# Interface mutations in a minibinder against a bacterial DNA polymerase

The target is a bacterial DNA-directed DNA polymerase.

Target sequence: MLIFHGENIVASRQKLIDKLKRFQGETIRLEGEKINLTQLKQALETQSLFGQEKLVVVENLFSRPTSKAKENFLHYIKENKPPNLVVWERKTIDGRVLVSFKFAQIEKFVVSAIIFKFLDSLSPQNKKNSLFLMHQCLKKDAPEMVFYMLSRQIRNLIIAADLGEKGLERMAPWQKGKFIRQAKNFSLQQLLNFYKKLSEIDWQQKTGRATIPLASQLDLLLASL

Starting binder sequence: MSRIVRIVEAYEYFFINSQDSPSSDEALREFADQLAEDGFLEEDPESVSIDEAYRAFFDFLDS

Folding the sequences together gives this model.
């Protein structure tokens, strides 16, 4: 059993894709937030139609909200230790939870500390420093990772500006305080304008319309603040 | 939950799931459904293109 987790979803997703490309057999992919236990058991326990080896990928099973159903999934996995299961998680799994899964091969994909320093630097009055920090990030991380984290940061600032603590209920108190403080440096309209520019870059990248590299698009974005 | 937060959360789900995910088609449909509920999408959410969803999202962000 394999577990891929951590905040560096660009790296963890690439690892998963590479494994799937190399696997010679039937591959089944399930959304962990939307499956029931019967579907999971059926995917893991039934034989492939032509006797092929079988790989079952479940995404965001541990990220699922706490519930009886989630407890049943985790109990089943601990009891059966299925060797053909791969779990991919968009979030870091709590180490206390992972203690029960030491029988699995666990790989954590971390975001460099400089990315968080960059994200925390964002304000209308801090353009030069933010641009410098972004360039430091690009020395260690792919532009796609920096773009993903930047987009996520601006979304969290929009939520903080619009709803305050109520919008950030699932975060630790220290995280909520940081987003609320940082959001006060912006108007909601400034954040929405920034998010529009990010989503335009996203649209161009997804549809093949980008005429310059993503790193250059990010430079122009930060310079335009 | 506010309109702004509903729409940006639907976009984030679509953003995360737009490549190589079992949820990618559903994420686009949920994003389109949210834009239609709030009056930014004229097209049928069940058959909306990526370009039509982004156009509606840009209209929302400009509003």
């Amino acid at each position: 059993m394999l577990i891929f987790h951590g905040e560096n979803i660009v790296a963890s997703r690439q690892k998963l894709i590479d494994k799937l490309k190399r696997f010679q057999g039937e591959t089944i992919r399930l959304e962990g937030e939307k499956i029931n236990l019967t579907q999971l058991k059926q995917a893991l326990e039934t034989q492939s139609l032509f006797g092929q080896e079988k790989l079952v990928v479940v995404e965001n099973l541990f990220s699922r909200p706490t519930s009886k159903a989630k407890e049943n999934f985790l109990h089943y996995i601990k009891e059966n230790k299925p060797p053909n299961l791969v779990v991919w998680e968009r979030k870091t799994i709590d180490g206390r939870v992972l203690v029960s899964f030491k029988f699995a091969q666990i790989e954590k994909f971390v975001v460099s500390a400089i990315i968080f320093k960059f994200l925390d630097s964002l304000s209308p009055q801090n353009k030069k420093n933010s641009l410098f920090l972004m360039h430091q990030c690009l020395k260690k991380d792919a532009p796609e990772m920096v773009f993903y984290m930047l987009s996520r940061q601006i979304r969290n600032l929009i939520i903080a500006a619009d709803l305050g603590e109520k919008g950030l209920e699932r975060m630790a108190p220290w995280q909520k305080g940081k987003f609320i403080r940082q959001a006060k440096n912006f108007s909601l309209q400034q954040l929405l304008n920034f998010y529009k520019k990010l989503s335009e870059i996203d649209w161009q990248q997804k549809t093949g319309r980008a005429t310059i590299p993503l790193a250059s698009q990010l430079d122009l974005l930060l310079a335009s603040l | 939950m506010s309109r702004i937060v509903r729409i940006v959360e639907a976009y984030e789900y679509f953003f995360i799931n737009s490549q190589d995910s079992p949820s990618s088609d559903e994420a686009l449909r949920e994003f389109a459904d949210q834009l239609a509920e709030d009056g930014f999408l004229e097209e049928d959410p069940e058959s909306v293109s990526i370009d039509e969803a982004y156009r509606a999202f840009f209209d929302f962000l400009d509003s």

All structures and outcomes here are computed predictions, not measurements.

## M1H, E12Q, S23G, F58Q

In the starting binder, Glu12 forms a salt bridge with target Arg155, Ser23 hydrogen-bonds to target Glu31, and Phe58 lies against target Lys196, Ser199, Glu200 and Trp203. Met1 has no stable partner. Incorporating the four mutations is predicted to reduce affinity sharply, so the start remains the incumbent. Gln58 loses Glu200 and Trp203, and Gly23 loses its hydrogen bond. Lost aromatic packing may contribute, though no mutation is isolated.

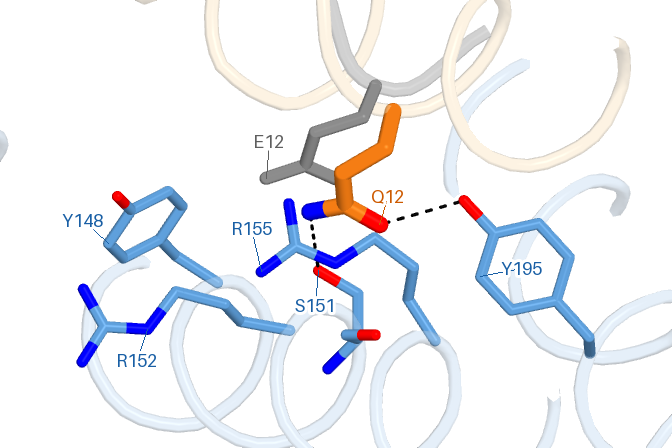
E12Q near target Ser151, Arg155 and Tyr195, with the old side chain gray, the new one orange and target residues blue. Dashes in these pictures mark polar contacts in a single prediction; a bond that most other predictions lack is treated as absent in the text.

## E9N, F15L, I16F, S21P

Binder Phe15 contacts target Phe147, Tyr148 and Asp202, while Glu9, Ile16 and Ser21 only graze the target. Predicted affinity improves, and this design becomes the incumbent. Leu15 keeps the same partners, Asn9 hydrogen-bonds to target Arg155, and Phe16 reaches target Ile9, Arg13, Trp88 and Tyr148. Filling that partly aromatic patch plausibly helps, but the credit belongs to the set.

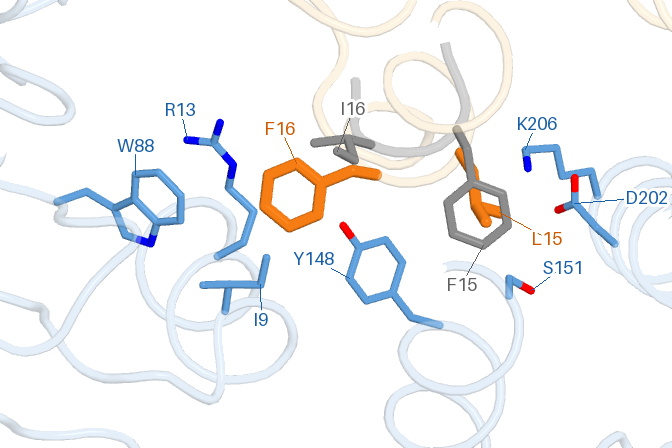
F15L and I16F near target Ile9, Trp88, Tyr148 and Asp202.

## E12Q, L15R, N17Q, Y54W

Binder Glu12 and Leu15 both touch target Tyr148, Asn17 brushes target Arg13, and Tyr54 hydrogen-bonds to target Asp202 and Lys206. According to the model, these mutations greatly decrease binding. Trp54 loses both hydrogen bonds, and Arg15 brings positive charge close to target Lys206, a likely source of repulsion.

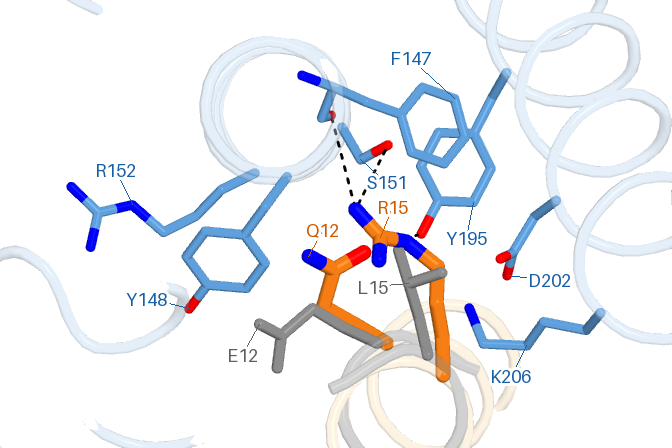
L15R and E12Q near target Phe147, Tyr148 and Lys206.

## V5I, F16Y, F58M, L61V

Binder Val5 contacts target Ile159 and Leu163, Phe16 fills the target's Trp88 patch, and Phe58 and Leu61 rest on target Lys196. Incorporating these mutations is expected to reduce affinity severely. The binder cannot be placed with confidence, so contacts offer no explanation.

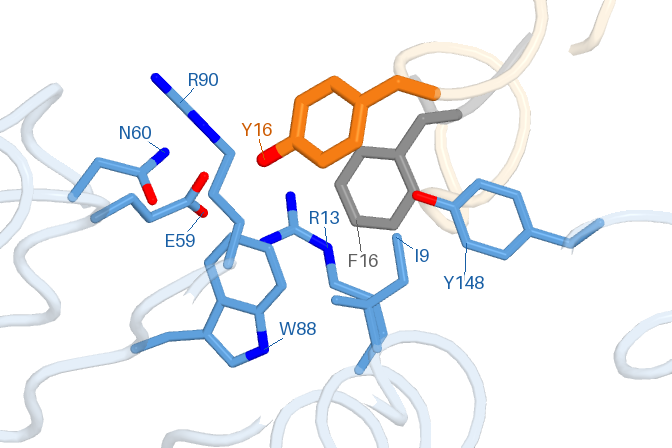
F16Y near target Ile9, Arg13, Trp88 and Tyr148.

## P22G

Pro22, in a binder loop, grazes target Arg29. Computed affinity improves, and P22G joins the incumbent. Gly22 makes equally little contact, so the interface does not explain the gain; a more flexible loop may let neighboring residues settle better.

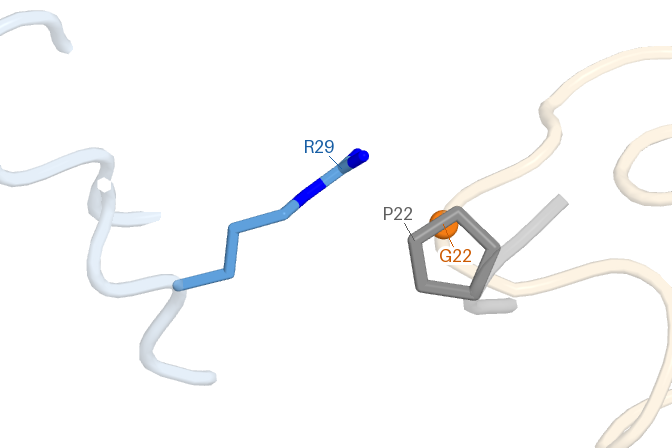
P22G beside target Arg29.

## E12Q

Glu12, on binder helix 1, hydrogen-bonds to target Tyr148 and forms a salt bridge with Arg155. In the model, E12Q leaves binding about the same and is not kept. Gln12 contacts target Ser151, Arg152 and Arg155 and hydrogen-bonds to Tyr195, apparently compensating. E12Q alone therefore seems unlikely to explain the earlier losses.

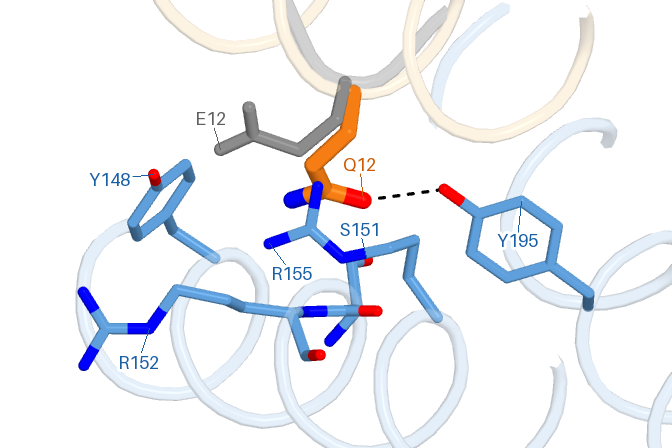
E12Q among target Tyr148, Ser151, Arg155 and Tyr195.

## V5T

Binder Val5 lies against target Ile159, Asp162 and Leu163. Incorporating V5T is not predicted to alter affinity appreciably, and the incumbent stands. Thr5 retains Ile159 and Leu163, probably because threonine shares valine's branched shape.

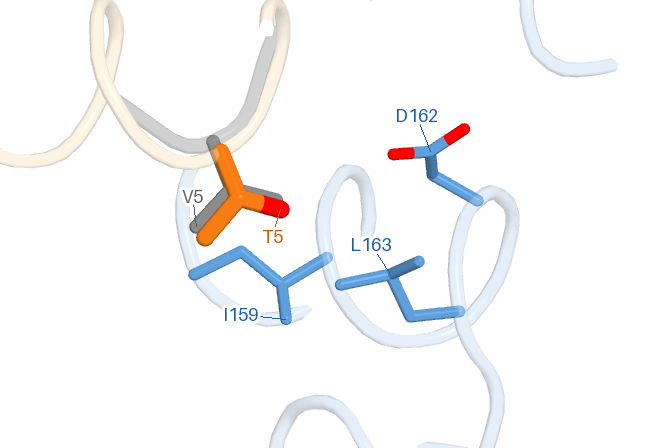
V5T beside target Ile159, Asp162 and Leu163.

## V8R, F14M, F16L, F57L

Binder Val8 contacts target Arg155, Ile158 and Tyr195. Binder Phe14, Phe16 and Phe57 cover the target's Lys206, Trp88 patch and Tyr195, respectively. Predicted affinity falls far below the incumbent's. Arg8 sits near the like-charged Arg155, Leu16 loses target Arg13 and Trp88, and Met14 and Leu57 hardly reach the target. Repulsion and thinner packing could both contribute.

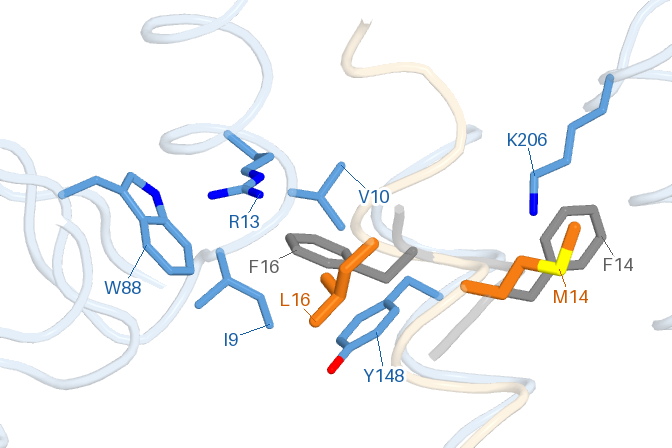
F16L and F14M near target Ile9, Trp88, Tyr148 and Lys206.

## S23R

The incumbent's loop residue Ser23 has no lasting target contact. According to the model, S23R leaves binding essentially unaffected, and it is dropped. Arg23 forms salt bridges with target Glu31 and Glu59 but approaches target Arg13 and Arg29, so attraction and repulsion may cancel.

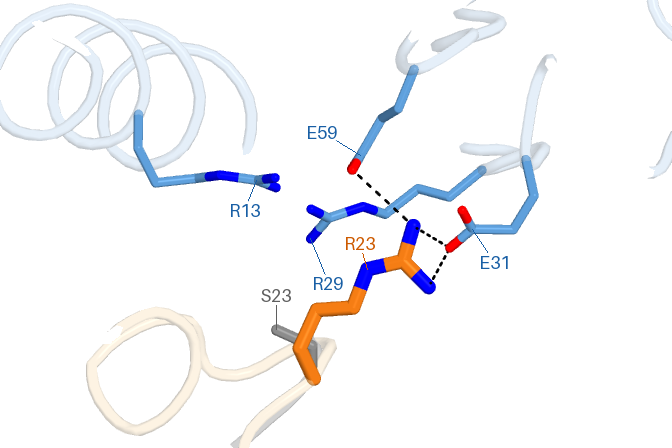
S23R among target Arg13, Arg29, Glu31 and Glu59.

## V8D, Y11N, I50N, Y54K

Binder Val8 and Tyr11 lie against target Tyr195, Tyr11 and Tyr54 hydrogen-bond to target Asp202, and Ile50 skims target Thr207. Incorporating these mutations is predicted to reduce affinity drastically. No reliable bound arrangement emerges. Replacing nonpolar and aromatic side chains with polar or charged ones presumably disrupts the central packing.

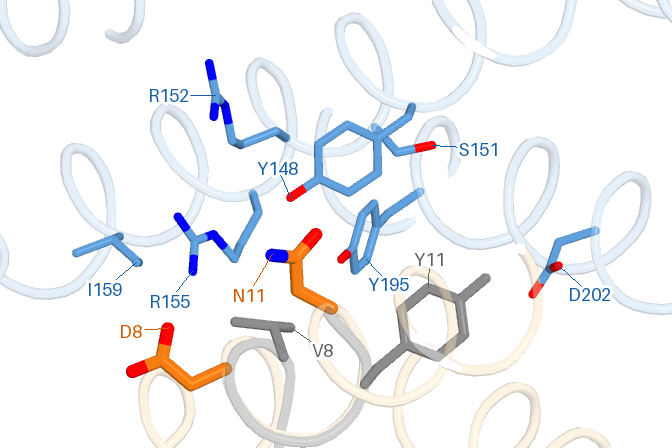
Y11N and V8D, laid onto the earlier design's pose, near target Arg155, Tyr195 and Asp202.

## I4H, V5Y, F16I, F57M

Binder Ile4 and Val5 touch target Asp162, Phe16 occupies the target's Trp88 patch, and Phe57 contacts target Tyr195 and Ser199. Predicted affinity is roughly retained, and the incumbent stays. His4 adds target Leu192, Tyr5 adds target Gly167, and Met57 keeps Tyr195. Unlike Leu16, Ile16 preserves all four partners, suggesting that covering the patch matters more than having a ring.

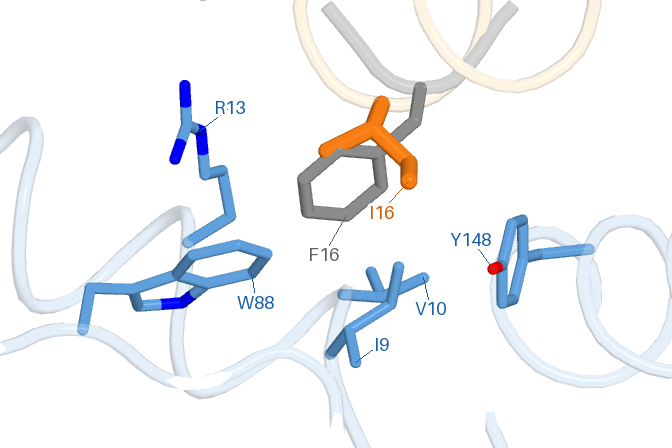
F16I near target Ile9, Arg13, Trp88 and Tyr148.

## V8I, F14M, Q19I, D51Y

Binder Val8 contacts target Arg155, Ile158 and Tyr195, Phe14 covers target Lys206, and Gln19 grazes target Ile17. Binder Asp51 hydrogen-bonds to target Trp203 and pairs with Arg209. In the model, these mutations strongly decrease binding. Ile19 gains packing against Ile17, but Ile8 loses Ile158, Met14 scarcely reaches Lys206, and Tyr51 gives up both polar interactions. These losses probably outweigh the gain.

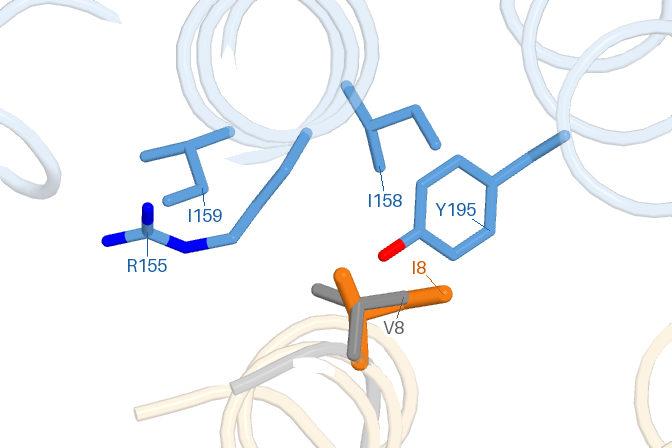
V8I near target Arg155, Ile158, Ile159 and Tyr195.

## I4L, V5T, Y13E, I50L

Binder Ile4 and Val5 contact target Asp162, while Tyr13 and Ile50 brush target Glu31 and Thr207, respectively. Incorporating the set is expected to leave affinity about level, and it is not adopted. Leu4 adds target Ile158 and Leu188, Glu13 pairs with target Arg90, and Leu50 settles on Thr207. Binder Glu12 loses target Tyr148, which may offset these additions.

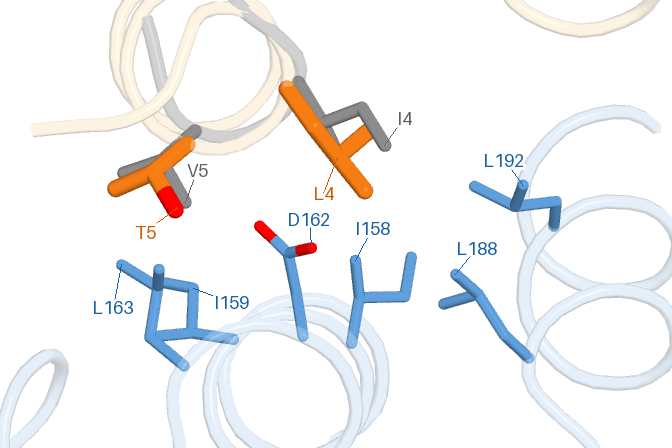
I4L and V5T near target Ile158, Asp162, Leu163 and Leu188.

## Y11V, E12A, L15S, S18Q

Along binder helix 1, Tyr11, Glu12 and Ser18 hydrogen-bond to target Asp202, Tyr148 and Lys206, respectively, and Leu15 meets target Phe147 and Tyr148. Computed affinity is greatly diminished versus the incumbent. All three hydrogen bonds disappear, Ser15 trades its packing for a bond to Asp202, and binder Phe16 shifts off target Ile9 and Arg13. The three smaller side chains likely leave this face underfilled.

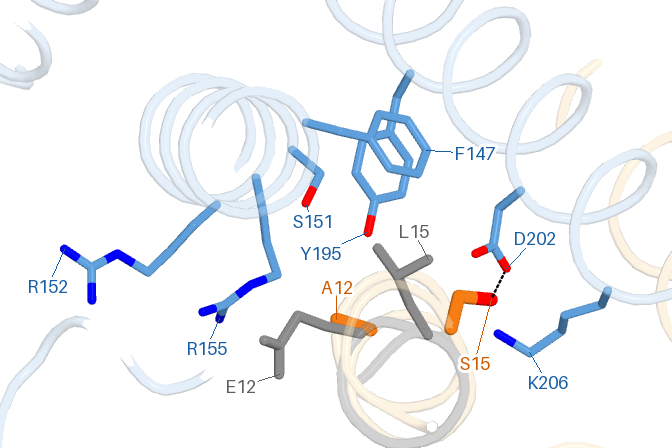
L15S and E12A near target Phe147, Arg155 and Asp202.

## E12K, L15H, F16Y, F57I

Binder Glu12 pairs with target Arg155, Leu15 and Phe16 share target Tyr148, and Phe57 touches target Tyr195 and Ser199. According to the model, these mutations decrease binding steeply. Lys12 puts positive charge beside Arg155, His15 loses Tyr148, Tyr16 keeps only Tyr148, and Ile57 disengages. Repulsion combined with lost packing is a plausible cause.

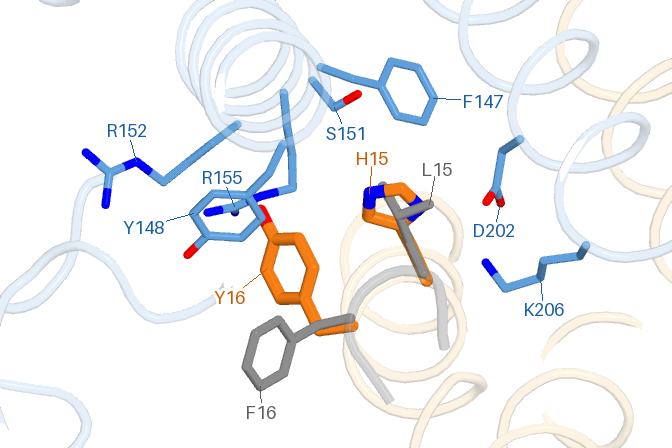
L15H and F16Y near target Phe147, Tyr148 and Asp202.

## V5T, Y11F, E12Q, Y13W

Binder Val5 rests on target Ile159, Tyr11 hydrogen-bonds to target Asp202, Glu12 pairs with target Arg155, and Tyr13 grazes target Glu31. Incorporating these mutations is predicted to change affinity little, so none is kept. Phe11 lies against target Tyr195, Ser199 and Asp202, suggesting that the tyrosine hydroxyl is dispensable here. New hydrogen bonds from Thr5 and Gln12 may also compensate.

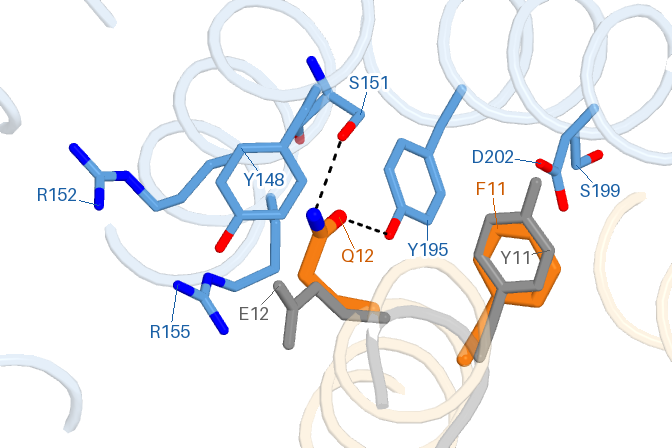
E12Q and Y11F near target Ser151, Arg155, Tyr195 and Asp202.

## I7L

Ile7, on binder helix 1, makes no persistent target contact. Modelled binding is essentially unaffected by I7L, and the incumbent stands. Leu7 also lacks a partner, consistent with a position outside the interface.

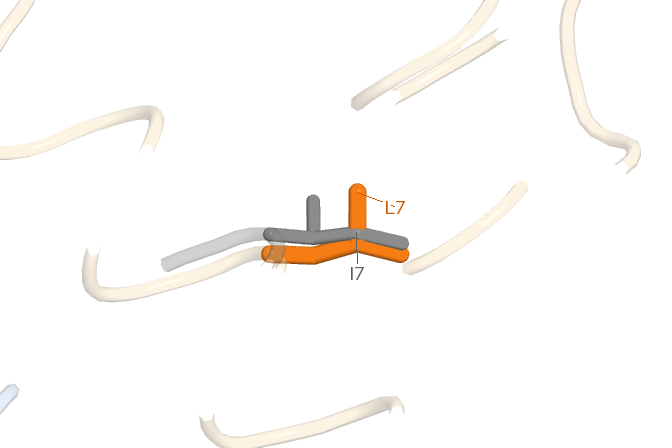
I7L, with no target residue close enough to be drawn.

## The final design and the target's preferences

The best design carries E9N, F15L, I16F, S21P and P22G. Its interface is confidently modelled, and it is predicted to bind better than the start.

Final binder sequence: MSRIVRIVNAYEYFLFNSQDPGSSDEALREFADQLAEDGFLEEDPESVSIDEAYRAFFDFLDS

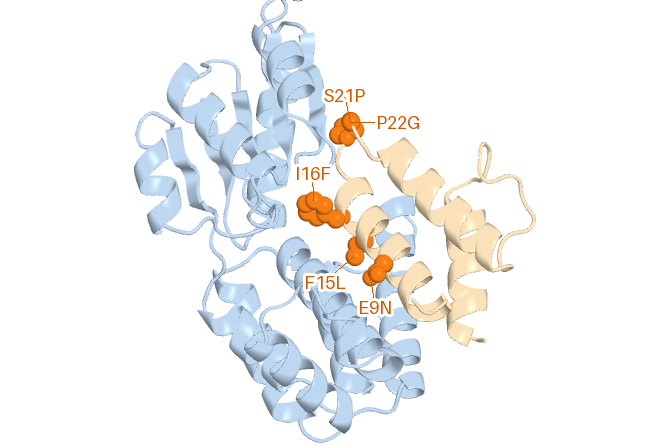
The final complex, with the target pale blue, the binder pale orange and side chains that differ from the start as orange spheres.

The predictions favor a well-filled, largely nonpolar face on binder helix 1: valine at 8 and an aromatic ring at 11 against target Tyr195, leucine or phenylalanine at 15 near target Phe147, and phenylalanine at 16 over the target's Trp88 patch, where isoleucine serves in one combination. Position 12 accepts glutamate or glutamine, and the loop prefers glycine to proline at 22. Positions 4, 5, 7, 13 and 23 tolerate some variation.

They also favor keeping binder Phe14 on target Lys206, Asp51 paired with target Arg209, and bulky helix 3 residues at 54, 57, 58 and 61 along target Tyr195 to Lys206. They disfavor positive charge at binder positions 8, 12 and 15, near target Arg155 or Lys206, and the shrinking of several packing residues at once. These last preferences are inferred from combined mutations, so each residue's share remains uncertain.